# A minibinder against a loop-rich site on a pseudomallei group protein

A tryptophan, the largest of the amino acids, sat in a long loop of the target, a conserved domain protein from the pseudomallei group. This loop and a neighbouring stretch of strand and loop formed the site for an 82-residue helical minibinder. No binding was measured for this account, and every structure and effect in it is a prediction.

Target sequence: MALSKGAGQSTCIGELTERYRQQTEAAERRDAQRLAPYQRAFERAAERLAAGEPLDEVCWNFLALDHAARCFLLDERGRQAGRNVVLRADRASHETRFLPLADAQGANWLRRPYFRAAIAEPGRVQATRPYLSINEALPCVTLSIAVRVNDALCVLCGDIDWIDADAAAGA

Starting binder sequence: MLEIFKSEFFSDDEFGKAVALYADYYYKKLKKIKKSKLAITITERAINKIRKAVLEASKKDFSDKEEKKLVDKALEEVEKEL

This is the structural model for those sequences.
């Protein structure tokens, strides 16, 4: 949060800066707590994928979590291999306002933050800040991790619908 | 309002910002004159065209500049239909 002008700023500015920092840290802690079960399931999916298990099978436990929307796999250049993996089509009920997007097979996501973050720190799960995904035109958090599968570097991605069901508790 | 989608660079984050501003502005404006169904339809058409353009650009390895041109063209099509 950027500070605006105001009277008595020398003392108030210091107090406002600290309050903003504390609110930001609290929001980040709440987000980390919300992400923890998704991250654990996503880490196991990545381990199974690296061990050679099929993409569709490794994603099951992640996709079974509430609000987990889809998984997809990118090659080392950011190109999507195969289609999005979804548990069921009816889990896309939040997309009733928008026509289904064409399958993303072959799309290049090289410039997306989740791909770049994953490549920068292989083996470590990365998470985006909430952003508006083209898939649903709704807030989304994407988890990503770069792993090796048969000596090829790949990036496993998983989208979570980031719906704030309790806006009063803070987003 | 459709001109806000003609920014020089268009990423997923910029897509989200443009969609939110477009939907809020156009929906509220048309709702004030009791054309809310038309406003919803126009907004959804614009959003869907942007989504398709971004996906097409990604499949064709478009640069940010090329993607912006594709998005701008799609929005011009929406404006022609209005």
């Amino acid at each position: 949060m950027a500070l605006s002008k105001g009277a008595g700023q020398s003392t108030c500015i210091g107090e406002l800066t600290e309050r903003y920092r504390q609110q930001t840290e609290a929001a980040e802690r709440r987000d980390a707590q919300r992400l923890a079960p998704y991250q654990r399931a996503f880490e196991r999916a990545a381990e199974r994928l690296a061990a050679g298990e099929p993409l569709d099978e490794v994603c099951w436990n992640f996709l079974a979590l509430d609000h987990a929307a889809r998984c997809f796999l990118l090659d080392e250049r950011g190109r999507q291999a195969g289609r999005n993996v979804v548990l069921r089509a009816d889990r896309a009920s939040h997309e009733t306002r928008f026509l289904p997007l064409a399958d993303a097979q072959g799309a290049n996501w090289l410039r997306r933050p989740y791909f770049r973050a994953a490549i920068a720190e292989p083996g470590r799960v990365q998470a985006t800040r909430p952003y508006l995904s083209i898939n649903e035109a709704l807030p989304c958090v994407t988890l990503s991790i770069a792993v090796r599968v048969n000596d090829a570097l790949c990036v496993l991605c998983g989208d979570i619908d980031w719906i704030d069901a309790d806006a009063a508790a803070g987003a | 309002m459709l001109e806000i989608f003609k920014s020089e660079f268009f990423s997923d984050d910029e897509f989200g910002k443009a969609v939110a501003l477009y939907a809020d502005y156009y929906y509220k404006k048309l709702k004030k004159i009791k054309k809310s169904k038309l406003a919803i339809t126009i907004t959804e058409r614009a959003i869907n065209k942007i989504r398709k353009a971004v996906l097409e650009a990604s499949k064709k390895d478009f640069s940010d500049k090329e993607e912006k041109k594709l998005v701008d063209k799609a929005l011009e099509e929406v404006e022609k239909e209005l």

In the starting model, helix 3 of the binder ran along the target from Phe98 past Ile134 to Trp109, while helix 4 faced the target's Arg111. Each variant was made from the best design so far, called the baseline, and compared with it.

## Helix 3 and the loop that follows it

The first variant carried Asp61Arg, in the binder loop after helix 3. The aspartate had formed a salt bridge with the target's Arg79 and a hydrogen bond to its Asn108. The variant's affinity for the target was estimated to be far lower than that of the baseline, and no reliable binding arrangement emerged. Placing a positive charge beside Arg79 probably turned attraction into repulsion.

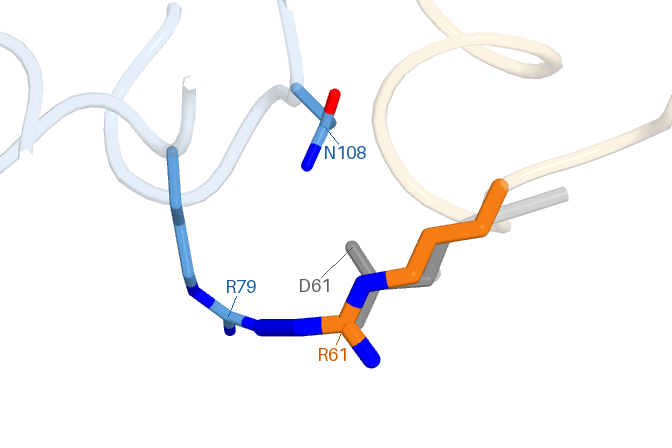
Asp61Arg is shown near the target's Arg79 and Asn108, with the old side chain gray, the new one orange and target residues blue. Each close-up shows one of several predicted models, with close polar atoms joined by dashes; the discussion ignores those that don't recur across predictions.

Arg51Leu and Ser58Ile were made together in helix 3. Arg51 had rested against the target's Phe98, Leu101 and Ile134 while hydrogen bonding to the backbone of Leu99, Ile134 and Asn135. Ser58 had touched the target's Trp109 and shared a backbone hydrogen bond with Asn108. With both changes introduced, binding was predicted to weaken sharply, and the binder could not be placed with confidence. Leucine cannot donate side-chain hydrogen bonds, and isoleucine may have crowded Trp109, but the two effects could not be separated.

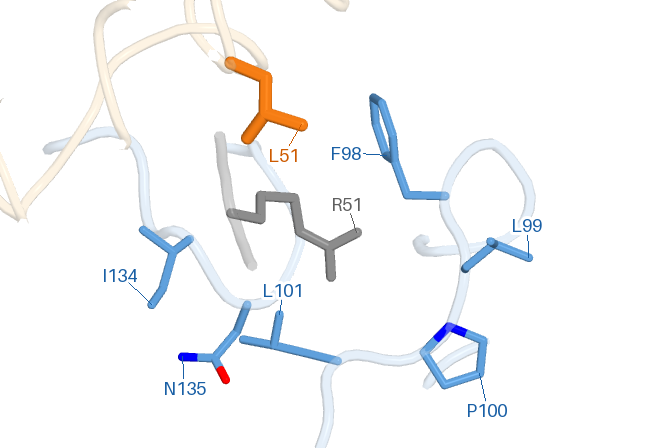
Arg51Leu is overlaid on the earlier pose, beside the target's Phe98, Leu99, Leu101, Ile134 and Asn135.

Ser58Ala removed only the hydroxyl from the serine beside the target's Trp109 and Asn108. For this change, the model expected binding to rise. Alanine kept both interactions and added contact with the target's Ala107, while the binder's Phe10 gained contact with Leu132. A small nonpolar group probably suited this spot, and alanine also favors helices. Ser58Ala entered the baseline.

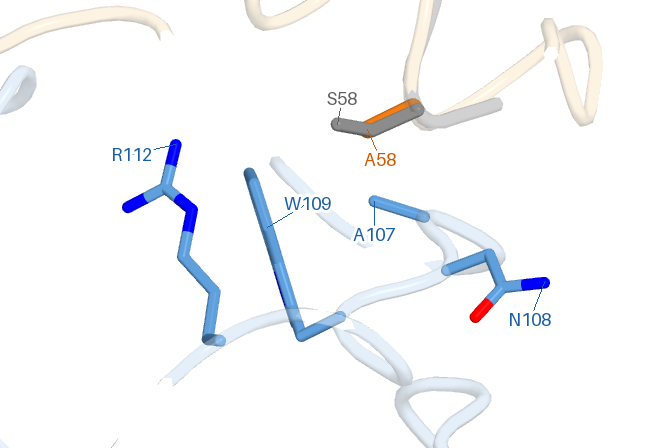
Ser58Ala is shown with the target's Ala107, Asn108, Trp109 and Arg112.

Arg51Leu was next paired with Asp61Asn, altering both the arginine that bonded to the target's backbone and the aspartate that paired with its Arg79. The estimated affinity fell far below the baseline's, with no dependable pose. Asparagine keeps the shape of aspartate but lacks its charge, so either change could have removed an important polar interaction.

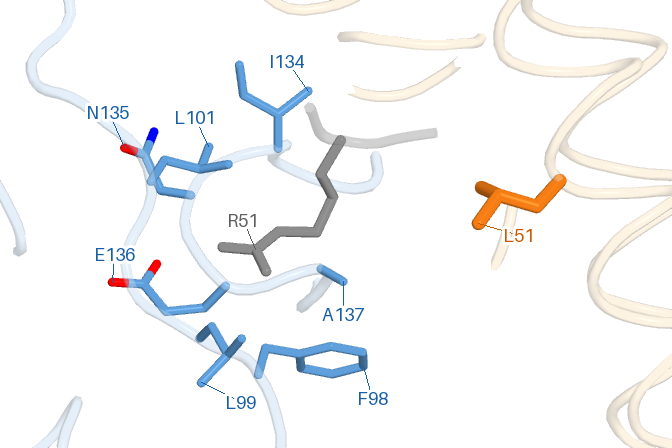
Arg51Leu is superimposed on the earlier pose, near the target's Phe98, Leu101, Ile134 and Asn135.

## The Arg111 flank and the middle of the site

Tyr22Lys, in helix 2, came with Asp64Glu, in helix 4. Tyr22 had made no lasting contact with the target, whereas Asp64 had formed a salt bridge with its Arg111. Once the pair was introduced, binding was predicted to improve. Lys22 also made no steady contact, and Glu64 only grazed Arg111, so the contacts did not explain the gain. Glutamate's greater preference for helices may have helped. Both changes were carried forward.

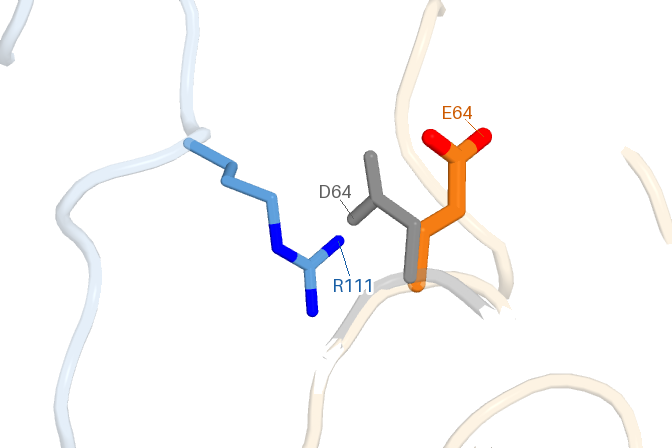
Asp64Glu is shown beside the target's Arg111.

Arg51His and Ala58Leu changed the arginine reaching between the target's Phe98 and Ile134 and the alanine lying against its Ala107 and Trp109. The model expected binding to fall steeply and found no convincing placement. Histidine was probably too short to reproduce the arginine's hydrogen bonds, and leucine may have been too large for position 58.

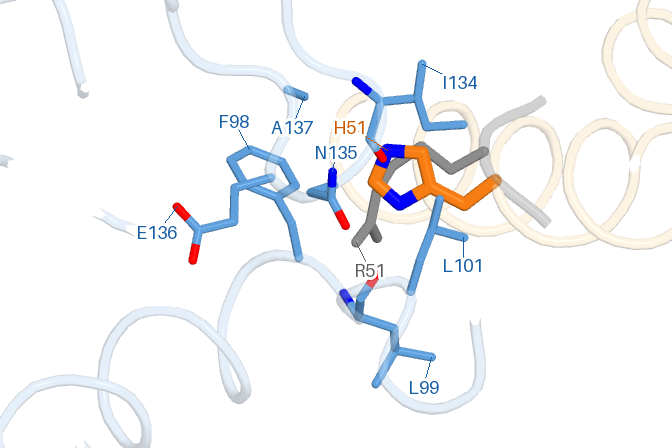
Arg51His is shown among the target's Phe98, Leu99, Leu101, Ile134 and Asn135.

## The surfaces around Leu132, Phe98 and Arg112

Phe9Met replaced a ring in the binder loop after helix 1 that had leaned on the target's Leu132. This variant's affinity was estimated to be close to that of the baseline. Methionine merely brushed the target's Pro130, but the binder's Asp12 gained a salt bridge with Arg129, which may have offset the lost packing. The baseline kept phenylalanine.

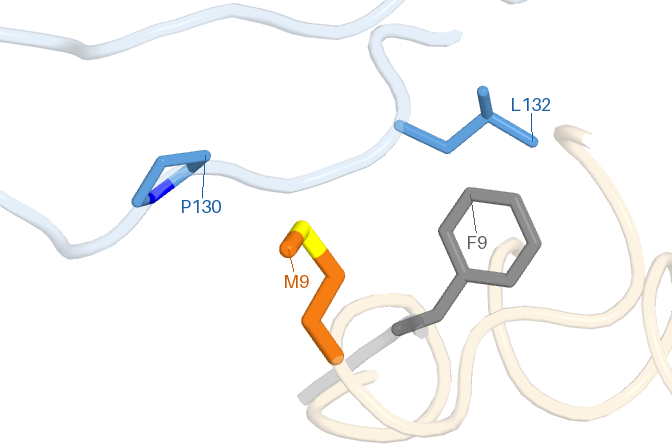
Phe9Met is shown with the target's Pro130 and Leu132.

Asn48Met and Arg51Tyr altered neighbouring turns of helix 3, where both original residues had touched the target's Phe98. With these changes, binding was predicted to weaken greatly. Met48 still met Phe98, but Tyr51 lay against the target's Ser133, Ile134 and Ala137 without the arginine's hydrogen bonds. The binder's Phe15 and Val19 also lost contact with Leu132. The ring's packing apparently could not replace the polar anchor, although Met48 may have contributed.

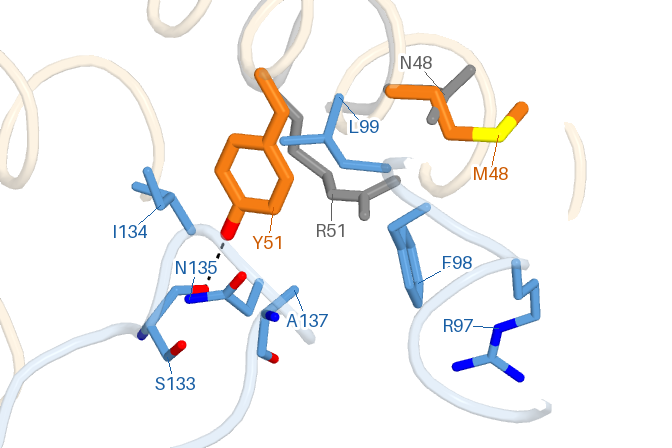
Arg51Tyr and Asn48Met are shown near the target's Phe98, Ser133, Ile134 and Ala137.

Asn48Ala shortened the residue against the target's Phe98, and Glu67Lys reversed a helix 4 charge that had paired with its Arg111. For this combination, the model expected binding to fall. Ala48 still reached Phe98, while Lys67 put a like charge near Arg111, which now paired with the binder's Glu64. Repulsion was a plausible cause, though the binder's Phe15 and Val19 again lost their hold on Leu132.

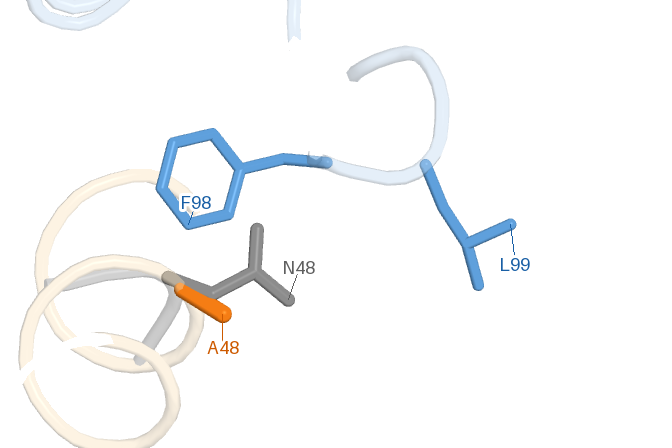
Asn48Ala is shown beside the target's Phe98 and Leu99.

Asp13Glu, in the loop after helix 1, was combined with Glu67Tyr. The original residues had formed salt bridges with the target's Arg112 and Arg111, respectively. Affinity was estimated to be much lower than the baseline's, and the pose was uncertain. Tyrosine removed one negative charge and the longer glutamate may have misplaced the other, but neither change was tested alone.

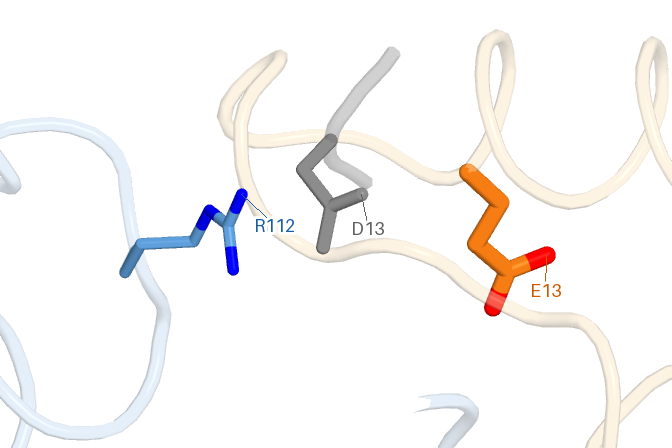
Asp13Glu is overlaid on the earlier pose, next to the target's Arg112.

Arg51Gln and Ala58Asp changed the binder's link to the backbone of the target's Leu99, Ile134 and Asn135, along with its close contact with Ala107 and Trp109. Introducing them was predicted to weaken binding severely. Gln51 still bonded to Ile134 and Asn135 but no longer reached Leu99 or packed against its former neighbours. Asp58 gained a salt bridge with the target's Arg112, yet the binder's Leu55 lost contact with Ala102, Ala104 and Trp109. The new charge pair seemingly could not repay the lost packing.

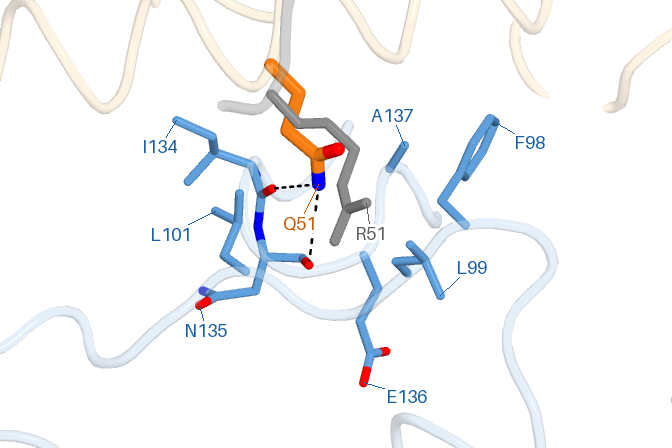
Arg51Gln is shown with the target's Phe98, Leu99, Leu101, Ile134 and Asn135.

Phe9Leu and Glu67Asp shrank the residues that had met the target's Leu132 and Arg111, respectively. Here the model expected binding to fall. Asp67 preserved the salt bridge, while Leu9 touched the target's Pro139 instead of Leu132. Either that shift or aspartate's poorer fit in a helix could have been responsible.

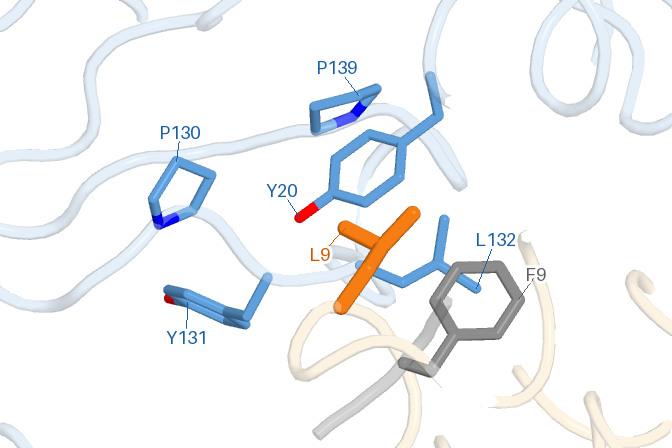
Phe9Leu is shown near the target's Leu132 and Pro139, with the old binder laid onto the new pose.

Phe9Ile was paired with Arg51Leu, replacing the ring on the target's Leu132 and the arginine spanning its Phe98 and Ile134. The variant's affinity was estimated to be far below that of the baseline. Ile9 packed against the target's Tyr131 and Leu132, and Leu51 against Ile134 and Ala137. The binder's Asn48 picked up a hydrogen bond to the Leu99 backbone, but the arginine's bonds were gone. Their loss was the likelier cause, given the other variants containing Leu51.

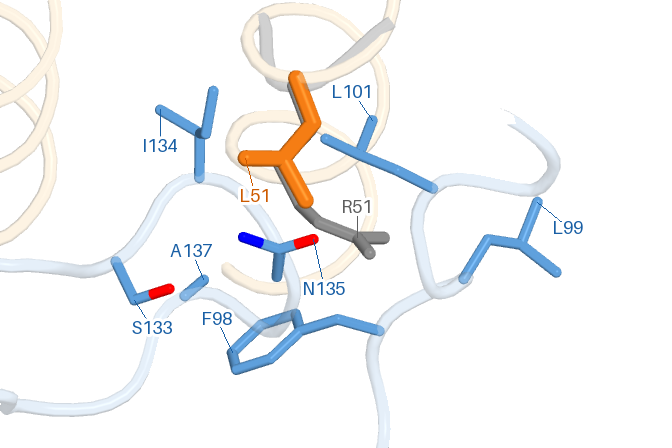
Arg51Leu is shown among the target's Phe98, Leu99, Ile134 and Ala137.

Asp12Glu and Ser63Tyr lay in binder loops at the margins of the interface. Asp12 had no steady partner in the baseline, and Ser63 only skimmed the target's Arg111. With both introduced, binding was predicted to weaken. Glu12 lightly touched the target's Pro113 and Arg129, and Tyr63 remained marginal at Arg111. These faint contacts offered no clear explanation.

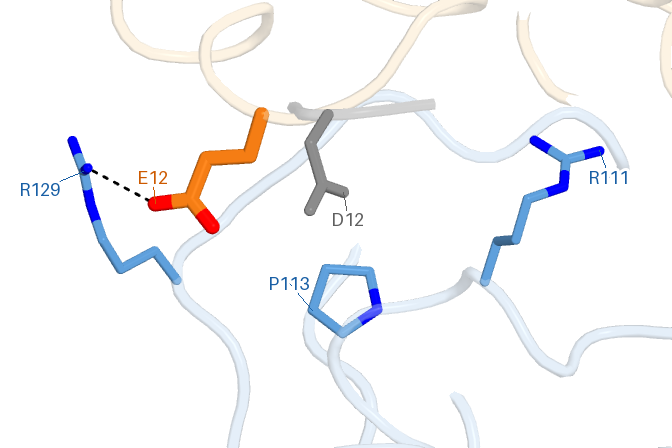
Asp12Glu is shown with the target's Arg111, Pro113 and Arg129.

## The face of helix 3

Arg51Ser, made alone, cut back the long side chain that had packed on the target's Phe98, Leu101 and Ile134 and bonded to the nearby backbone. The model expected binding to fall. Serine retained packing and a hydrogen bond only with Ile134, while the binder's Ile4 and Ile47 gained contacts with Pro139 and Ala137, respectively. This isolated change supported the inference that arginine's reach and hydrogen bonding mattered. The loss was milder than in the paired variants, perhaps because serine was easier to accommodate or because their second changes added to the cost.

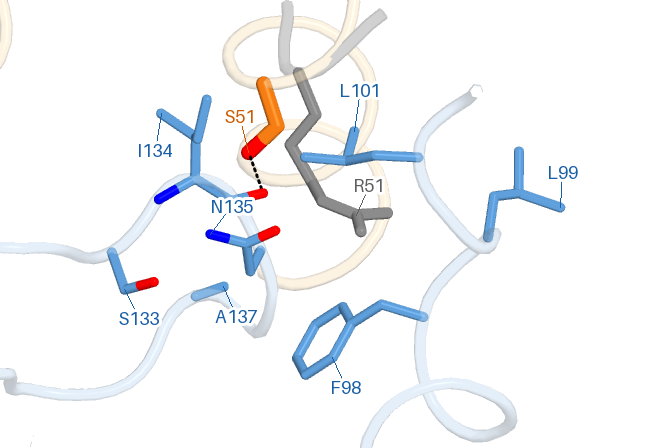
Arg51Ser is shown with the target's Phe98, Leu99, Ile134 and Asn135.

Ala23Leu, in helix 2, accompanied Leu55Phe, in helix 3. Ala23 had no regular target contact, and Leu55 had rested on the target's Ala102, Ala104 and Trp109. This variant's affinity was estimated to be far higher than that of the baseline. Phe55 kept the alanine contacts and exchanged Trp109 for Leu101 and Ile134, while Leu23 still made no steady contact.

The pose also shifted. The binder's Phe15 left the target's Leu132, Ser133 and Ile134, while its Glu8 and Phe10 formed backbone hydrogen bonds with Leu132, and the Phe10 backbone also bonded to Arg112. The larger ring may have filled the hydrophobic surface better, and Leu23 may have altered the binder's internal packing. Neither could take sole credit, and both entered the baseline.

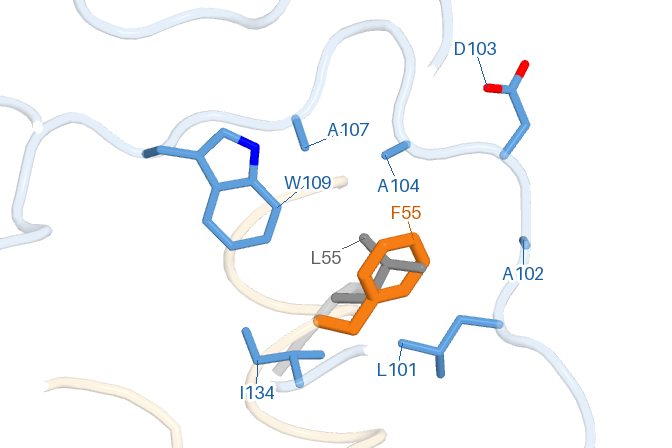
Leu55Phe is shown among the target's Leu101, Ala102, Ala104, Trp109 and Ile134.

Ile47Thr put a smaller, more polar residue in helix 3, where isoleucine had packed against the target's Phe98. With this change, binding was predicted to weaken sharply. Threonine still touched Phe98, but the pose moved, and the backbone bonds from the binder's Glu8 to Leu132 and from its Phe10 to Arg112 disappeared. A fully hydrophobic side chain here probably helped to hold the wider arrangement in place. The baseline kept isoleucine.

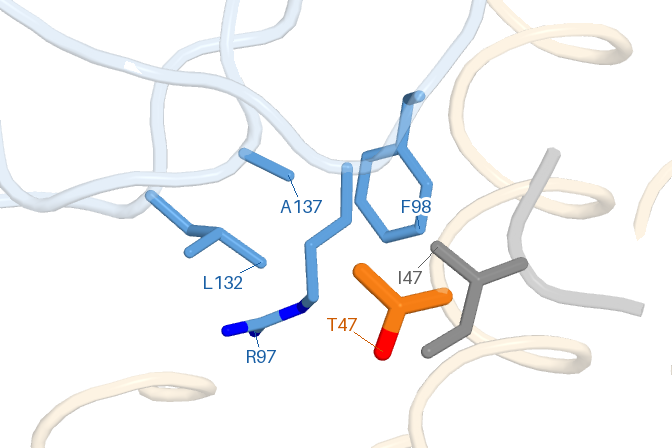
Ile47Thr is shown with the target's Arg97, Phe98, Leu132 and Ala137.

## The complete interface

The best design carried Tyr22Lys, Ala23Leu, Leu55Phe, Ser58Ala and Asp64Glu. Its interface was modelled with confidence, and it was predicted to bind far better than the starting design.

Final binder sequence: MLEIFKSEFFSDDEFGKAVALKLDYYYKKLKKIKKSKLAITITERAINKIRKAVFEAAKKDFSEKEEKKLVDKALEEVEKEL

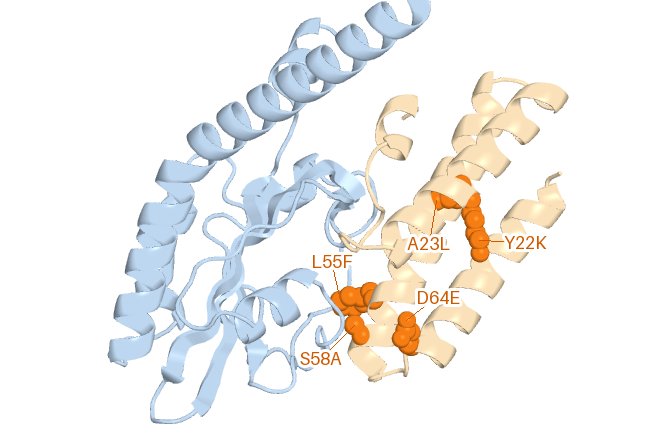
The final complex is shown with the target pale blue, the binder pale orange and the side chains that differ from the start as orange spheres.

The predictions favored an interface built on the binder's helix 3. Arginine at position 51 joined packing against the target's Phe98, Leu101 and Ile134 with hydrogen bonds to its backbone. Around it, the favored residues were a hydrophobic isoleucine at 47 against Phe98, a small alanine at 58 against Trp109 and, with Leu23 present, a phenylalanine at 55 spanning Leu101 and Ile134.

At the edges, the models favored backbone pairing of binder residues 8 and 10 with the target's Leu132, and phenylalanine or methionine at 9. The target's arginines were matched by acidic binder residues, with Glu8 and Asp12 at Arg129, Glu44 at Arg97 and Glu67 at Arg111. Aspartate remained preferred at 61, although in the final pose it engaged Asn108 rather than Arg79. The predictions argued against replacing Arg51, making position 47 smaller and polar, or placing a positive charge at 61. Bulk or charge at 58 and loss of the acid at 67 also looked unfavorable, though those changes were seen only in combination with others.